A partly charged protein surface poses a chemical problem: a binder must cover its nonpolar patches while making up for the water it strips from the polar groups between them. The target here is a RidA family protein from Pseudomonadota, and the site is a mostly helical face with flanking loops. The binder is a 76-residue minibinder. All structures and binding effects are computed estimates that only experiment could confirm.

Target sequence: MSAKPPLSPARVVGNLVFTSGQLARGADGAIVAGGIEAQAKQVMANLAEVLADNGCTPADVVKVTAWLTDASYGAAFNAAYREVFGEPYPARSTVVSGLLAPDALIEVEAIALKP

Starting binder: SERSRAYADAFAAIVELYQKIKKLPSDEEKERELIRFIEDARAGKDEALGFFYYQFAGESGIVALVLDTMLERLRQ

Folding the sequences together gives this model.
Amino acid sequence: MSAKPPLSPARVVGNLVFTSGQLARGADGAIVAGGIEAQAKQVMANLAEVLADNGCTPADVVKVTAWLTDASYGAAFNAAYREVFGEPYPARSTVVSGLLAPDALIEVEAIALKP
Amino acid sequence: SERSRAYADAFAAIVELYQKIKKLPSDEEKERELIRFIEDARAGKDEALGFFYYQFAGESGIVALVLDTMLERLRQ
Repeated sequence: MSAKPPLSPARVVGNLVFTSGQLARGADGAIVAGGIEAQAKQVMANLAEVLADNGCTPADVVKVTAWLTDASYGAAFNAAYREVFGEPYPARSTVVSGLLAPDALIEVEAIALKP
Repeated sequence: SERSRAYADAFAAIVELYQKIKKLPSDEEKERELIRFIEDARAGKDEALGFFYYQFAGESGIVALVLDTMLERLRQ
């Protein structure tokens, strides 16, 4: 049970930072309560944290991929997204998919170019 | 725009904070520095525009959530 999953929070290749997919985990490691609105905010916060650990701000992000468990979640995702990203926005793919973690409604990963 | 610059300055300040605190030798020192940053931001003492965004966007914004989540993780 104590084995770490076989993934890195991010990998750096040259000037490019590739993050793992971020889930809406709060400080205790559990998916936060509050549905898609709360989860989208937490996912974006967690993404910003991983980027910061690698010396990047959201402005350094060039590509975002997002998985939502339901198509109706797009508006809540975009609301949280706009708190983090501005013009010029990253290139983005957003798709509907099941997620492996129980209770997770959203997963987001990013590719950033280090300044 | 002023809003776009405020976002950029806020996240730049967070990056600098992360880079600083990760080098501190203990969780106690990391927590003290993070609390000082949050208090300075709320009091308007931080010269980085991160304080401006934090004060403008209020405590429900994602910038505040990043800082609150960081603090809670250190206390776990």

The binder meets the target with its helices 1 and 4. Each round edits one binder residue in the running best, initially the starting design, and is judged against it.

Round 1 tests p.Gln19Met, and binding-wise the variant is predicted to be essentially unchanged. In helix 1, Gln19 hydrogen-bonds to the backbone of target Ala52 and Asp53, whereas methionine simply rests against Asp53. Those bonds may be worth little more than bonds to water. Gln19 stays.

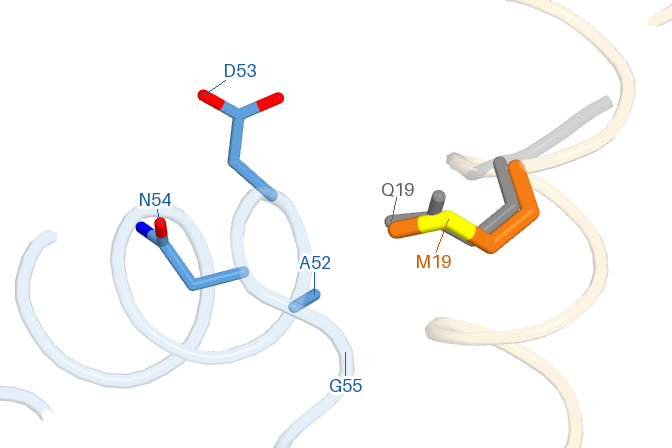
The edit p.Gln19Met near target Ala52 and Asp53, with the old side chain gray, the new one orange and target residues blue. The close-ups each come from a single predicted structure, whose polar contacts are dashed; a bond that most other predictions lack is treated as absent in the text.

With p.Val15Ala in round 2, the binder is expected to bind about as tightly. Valine, in helix 1, touches target Ala52, Gly55 and Thr57, while alanine reaches only Ala52. The extra contacts appear dispensable, but the edit brings no gain and is not kept.

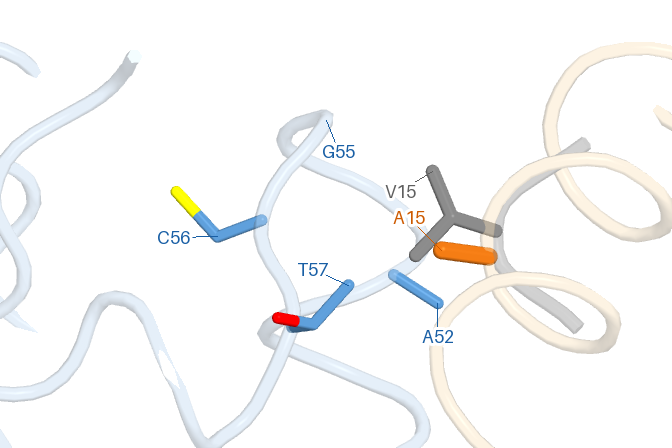
The edit p.Val15Ala beside target Ala52, Gly55 and Thr57.

In round 3, p.Tyr7Ile renders the binder more potent in predicted binding. Tyrosine lies against target Glu83, whereas isoleucine meets Val84, a better chemical match for a hydrocarbon side chain. Binder Arg3 and Ser4 also gain hydrogen bonds to the backbone of target Arg82 and Glu87, respectively, and Ser4 touches target Gly86. The smaller residue may let the start of helix 1 settle closer. This variant becomes the running best.

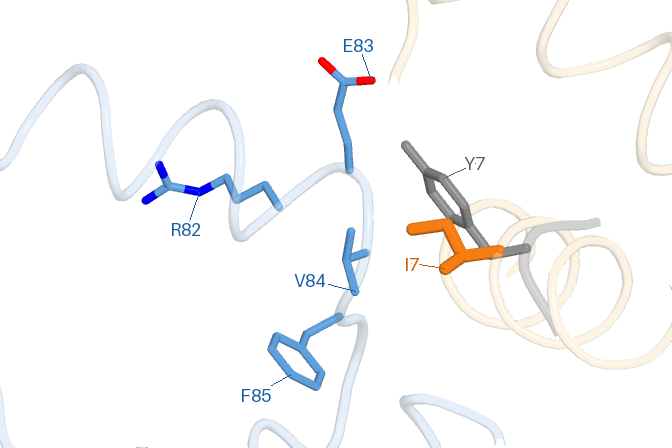
The edit p.Tyr7Ile beside target Glu83 and Val84.

Round 4 brings p.Gln76Tyr, and the computed outcome for binding is no real change. The binder's terminal glutamine only grazes target loop residues Ala27 and Asp28. Tyrosine makes fuller contact with both, but covering this edge seems to earn little. Gln76 stays.

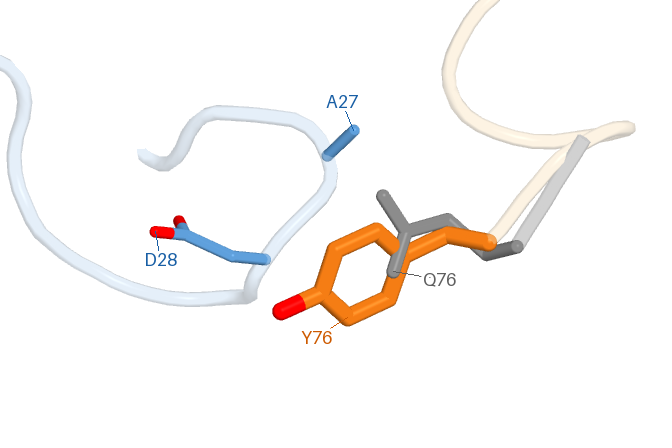
The edit p.Gln76Tyr beside target Ala27 and Asp28.

Binding-wise, the p.Val66Arg variant of round 5 is predicted to be severely impaired. Val66, in helix 4, sits against target Ala45. With arginine, no reliable bound arrangement emerges, plausibly because a long, charged side chain cannot fit this close nonpolar contact. The edit is dropped.

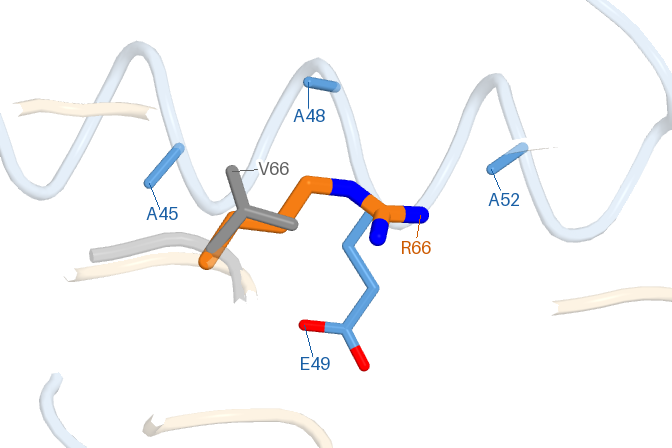
The edit p.Val66Arg near target Ala45, Ala48 and Glu49.

With p.Leu65Met in round 6, the binder is expected to bind less tightly. Both side chains touch target Lys41, Gln42 and Ala45, but the hydrogen bond from binder Thr69 to target Gln42 disappears. Branched leucine may position helix 4 better than flexible methionine does, and it is retained.

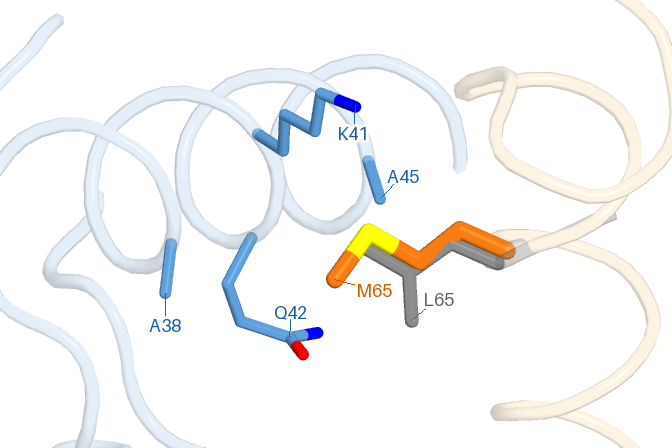
The edit p.Leu65Met beside target Lys41, Gln42 and Ala45.

In round 7, p.Val66Gln renders the binder less potent in modelled binding. Glutamine keeps valine's contact with target Ala45 and extends to Ala48, yet alanine methyl groups offer its amide no hydrogen bonds. Together with the arginine result, this suggests a preference for a compact, nonpolar residue. Val66 stays.

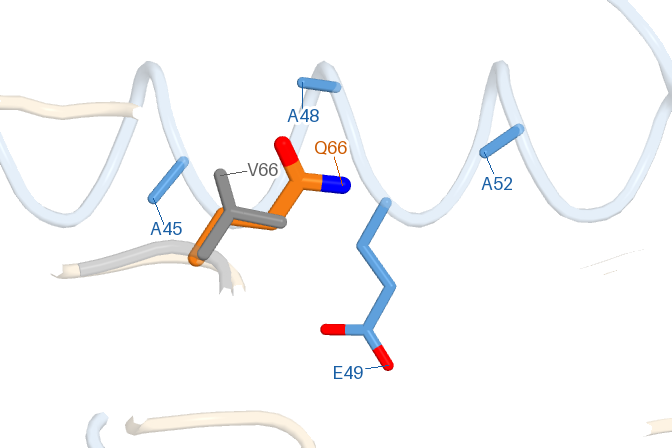
The edit p.Val66Gln beside target Ala45 and Ala48.

Round 8 introduces p.Gly61Glu, and the predicted outcome for binding is a decline. Gly61, in the loop before helix 4, scarcely meets target Glu83. Glutamate forms a salt bridge with target Lys41, and its backbone hydrogen-bonds to Glu83, but binder Ser60 loses its backbone hydrogen bond to Lys41. The loop may need glycine's conformational freedom more than an ion pair. The edit is discarded.

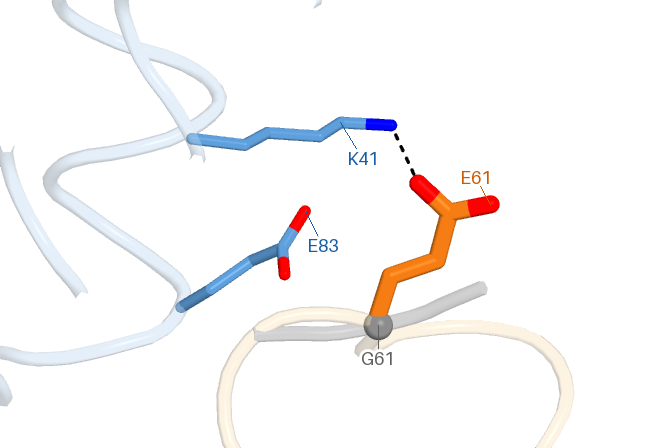
The edit p.Gly61Glu with target Lys41 and Glu83.

Binding-wise, round 9's p.Phe11Asp variant is computed to be greatly impaired. The ring of Phe11, in helix 1, covers target Ala48, Pro58 and Val84, while aspartate touches only Thr57 and Pro58. Binder Glu72 gains contact with target Ala27, but the contacts that Arg3 and Ser4 acquired in round 3 vanish. A small, charged group is probably a poor cover for this hydrophobic patch. Phe11 stays.

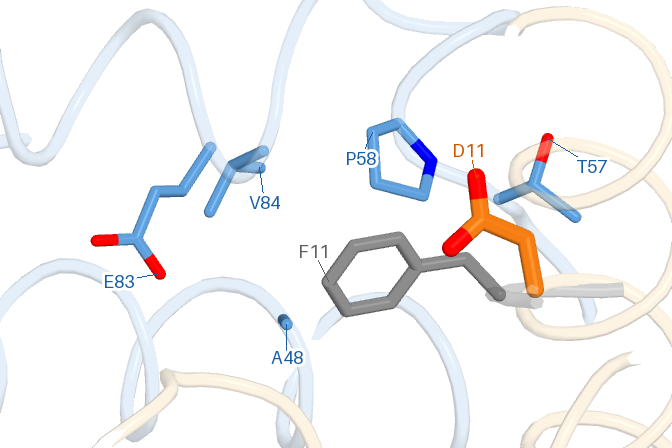
The edit p.Phe11Asp near target Ala48, Thr57, Pro58 and Val84.

With p.Arg73Leu in round 10, the binder is expected to bind far less tightly. In the running best, Arg73 of helix 4 forms a salt bridge with target Glu49. Leucine cannot supply that charge, and the variant has no dependable placement on the target. The ion pair appears to be an anchor, and arginine remains.

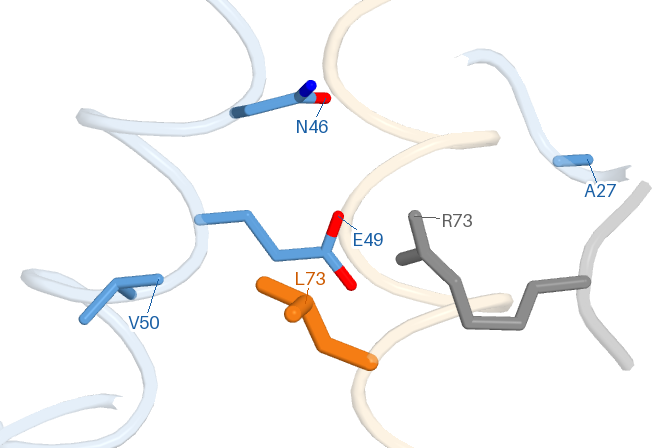
The edit p.Arg73Leu, laid onto the earlier design's pose, near target Ala27, Asn46 and Glu49.

In round 11, p.Glu72Tyr renders the binder less potent in predicted binding. Tyrosine leans on target Ala27, which glutamate only brushes. However, binder Thr69 loses its hydrogen bond to target Gln42, and binder Met70 loses contact with target Glu49. The bulky ring may nudge helix 4 out of position. Glu72 stays.

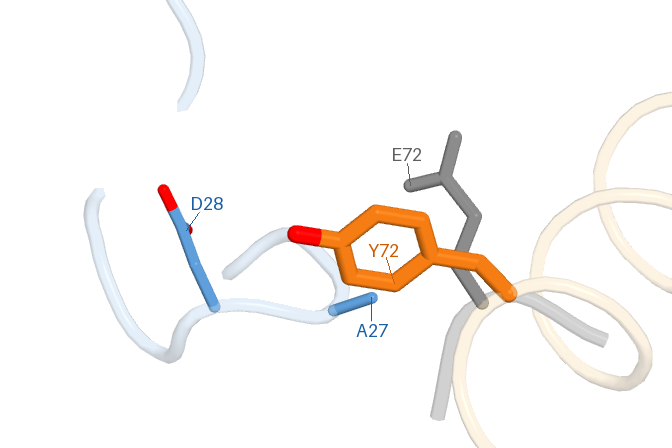
The edit p.Glu72Tyr beside target Ala27 and Asp28.

Round 12 makes the edit p.Tyr18Gln, and the computed outcome is roughly unchanged binding. Tyr18, in helix 1, lies against target Glu49, Ala52 and Asp53. Glutamine gives up Glu49, keeps the others and hydrogen-bonds to Asp53. The exchange seems even, so the ring looks unnecessary, though the running best stands.

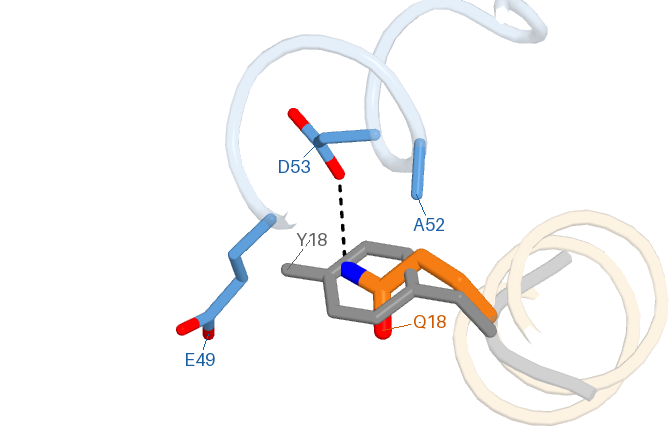
The edit p.Tyr18Gln beside target Glu49, Ala52 and Asp53.

Binding-wise, the p.Ile62Lys variant of round 13 is predicted to be heavily impaired. Ile62, in helix 4, nestles among target Lys41, Met44, Ala45, Ala80, Glu83 and Val84, and its backbone hydrogen-bonds to Glu83. Lysine yields no credible complex. Burying a charge in this largely nonpolar hollow is probably costly, even with Glu83 nearby. Ile62 stays.

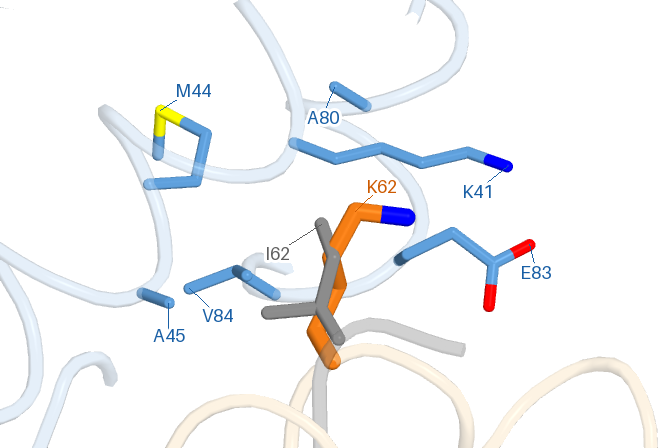
The edit p.Ile62Lys among target Lys41, Met44, Ala80 and Val84.

With p.Phe11Leu in round 14, the binder is expected to bind much less tightly. Phenylalanine spans target Ala48, Pro58 and Val84, but with leucine the binding mode becomes uncertain. Since both aspartate and leucine fall short, the patch seems to need the ring's size and shape as well as its hydrophobicity. The edit is dropped.

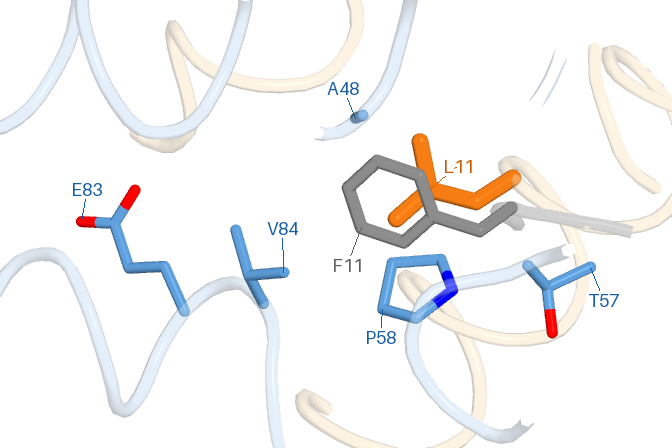
The edit p.Phe11Leu near target Ala48, Pro58 and Val84.

In round 15, p.Arg3Met renders the binder neither more nor less potent in modelled binding. Arginine, early in helix 1, hydrogen-bonds to the backbone of target Arg82, while methionine makes no lasting contact. That bond therefore seems unlikely to explain the gain of round 3 by itself. Arg3 stays.

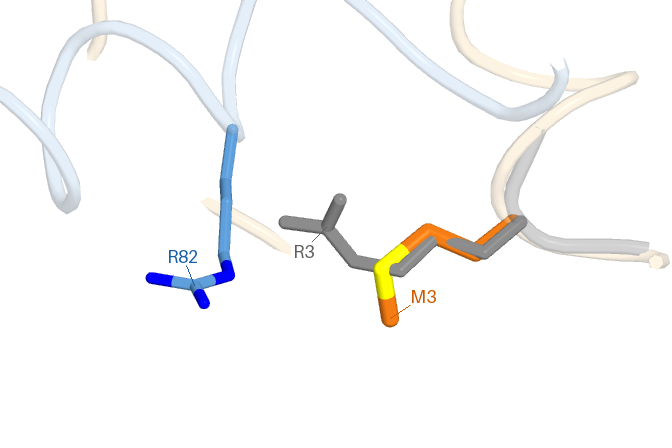
The edit p.Arg3Met near target Arg82.

Round 16 tries p.Val15Ile, and the predicted outcome for binding is a decline. Isoleucine adds target Cys56 to valine's contacts with Ala52, Gly55 and Thr57, but binder Gln19 loses its hydrogen bond to the backbone of target Asp53. Methionine at position 19 forgoes that bond harmlessly and alanine at 15 is tolerated, so crowding is the likelier cause. Val15 stays.

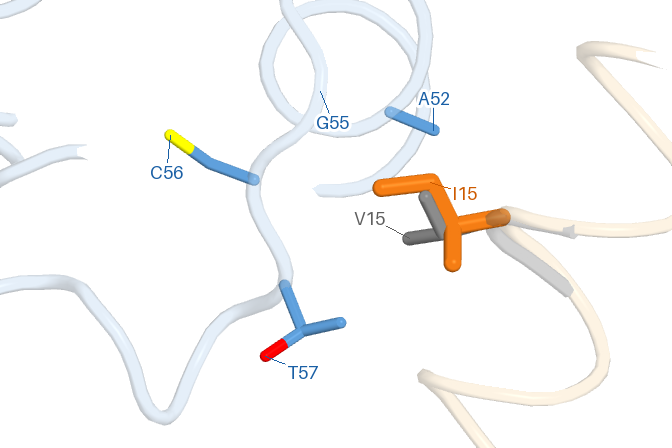
The edit p.Val15Ile beside target Ala52, Gly55, Cys56 and Thr57.

Binding-wise, round 17's p.Tyr18Lys variant is predicted to be improved. Tyrosine lies against target Glu49, Ala52 and Asp53, whereas lysine forms salt bridges with both acids and still touches Ala52. Binder Gln19 and Lys22 lose their bonds to target Asp53, yet the trade is favorable. Because neutral glutamine brings no gain here, the positive charge is the probable cause. This variant becomes the running best.

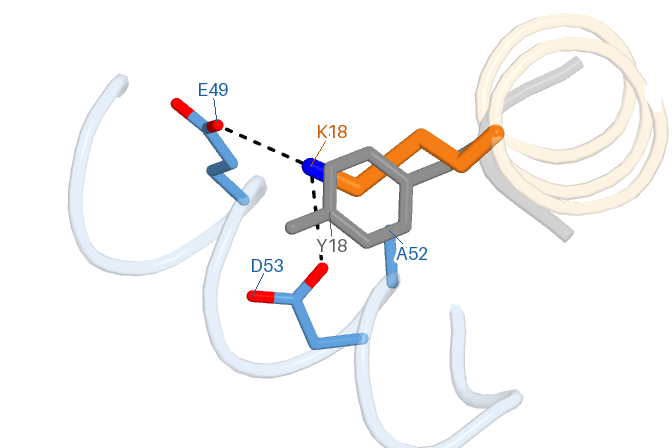
The edit p.Tyr18Lys beside target Glu49, Ala52 and Asp53.

With p.Ile62Leu in round 18, the binder is expected to bind less tightly. Leucine preserves the backbone hydrogen bond to target Glu83 and most of isoleucine's contacts, but no longer reaches target Ala80. The two residues are isomers, so the hollow apparently distinguishes where the side chain branches. Ile62 stays.

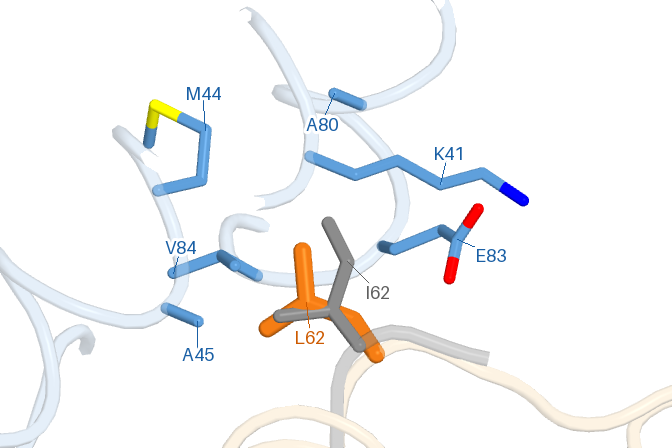
The edit p.Ile62Leu among target Met44, Ala45, Ala80 and Val84.

The best design overall is p.Tyr7Ile+p.Tyr18Lys. It is predicted to bind far better than the starting design, and its interface is modelled with confidence.

Final binder: SERSRAIADAFAAIVELKQKIKKLPSDEEKERELIRFIEDARAGKDEALGFFYYQFAGESGIVALVLDTMLERLRQ

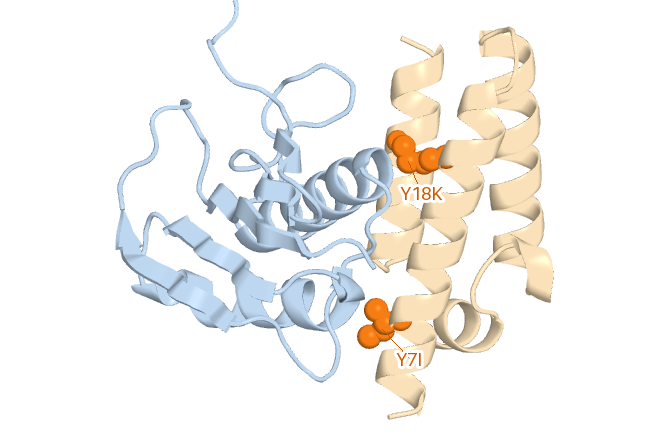
The final complex, with the target pale blue, the binder pale orange and the side chains that differ from the start as orange spheres.

For this target, the predictions favor a closely fitted nonpolar center. The binder needs the aromatic ring of Phe11 over target Ala48, Pro58 and Val84, and the branching of Ile62 in the hollow by target Met44 and Ala80. Binder Leu65 and Val66 suit target Ala45, and binder Ile7 suits target Val84. Beside this center, the predictions favor positive charge, with binder Arg73 paired to target Glu49 and binder Lys18 to target Glu49 and Asp53.

Binder positions 3, 19 and 76 tolerate the replacements tried, and position 15 accepts alanine or valine. The things to avoid are charge at binder positions 11, 62 and 66, a polar amide at 66, extra bulk at 15 or 72, and glutamate in place of Gly61. Even one hydrophobic residue exchanged for another can weaken predicted binding at 11, 62 and 65, and a new contact should always be weighed against those it displaces.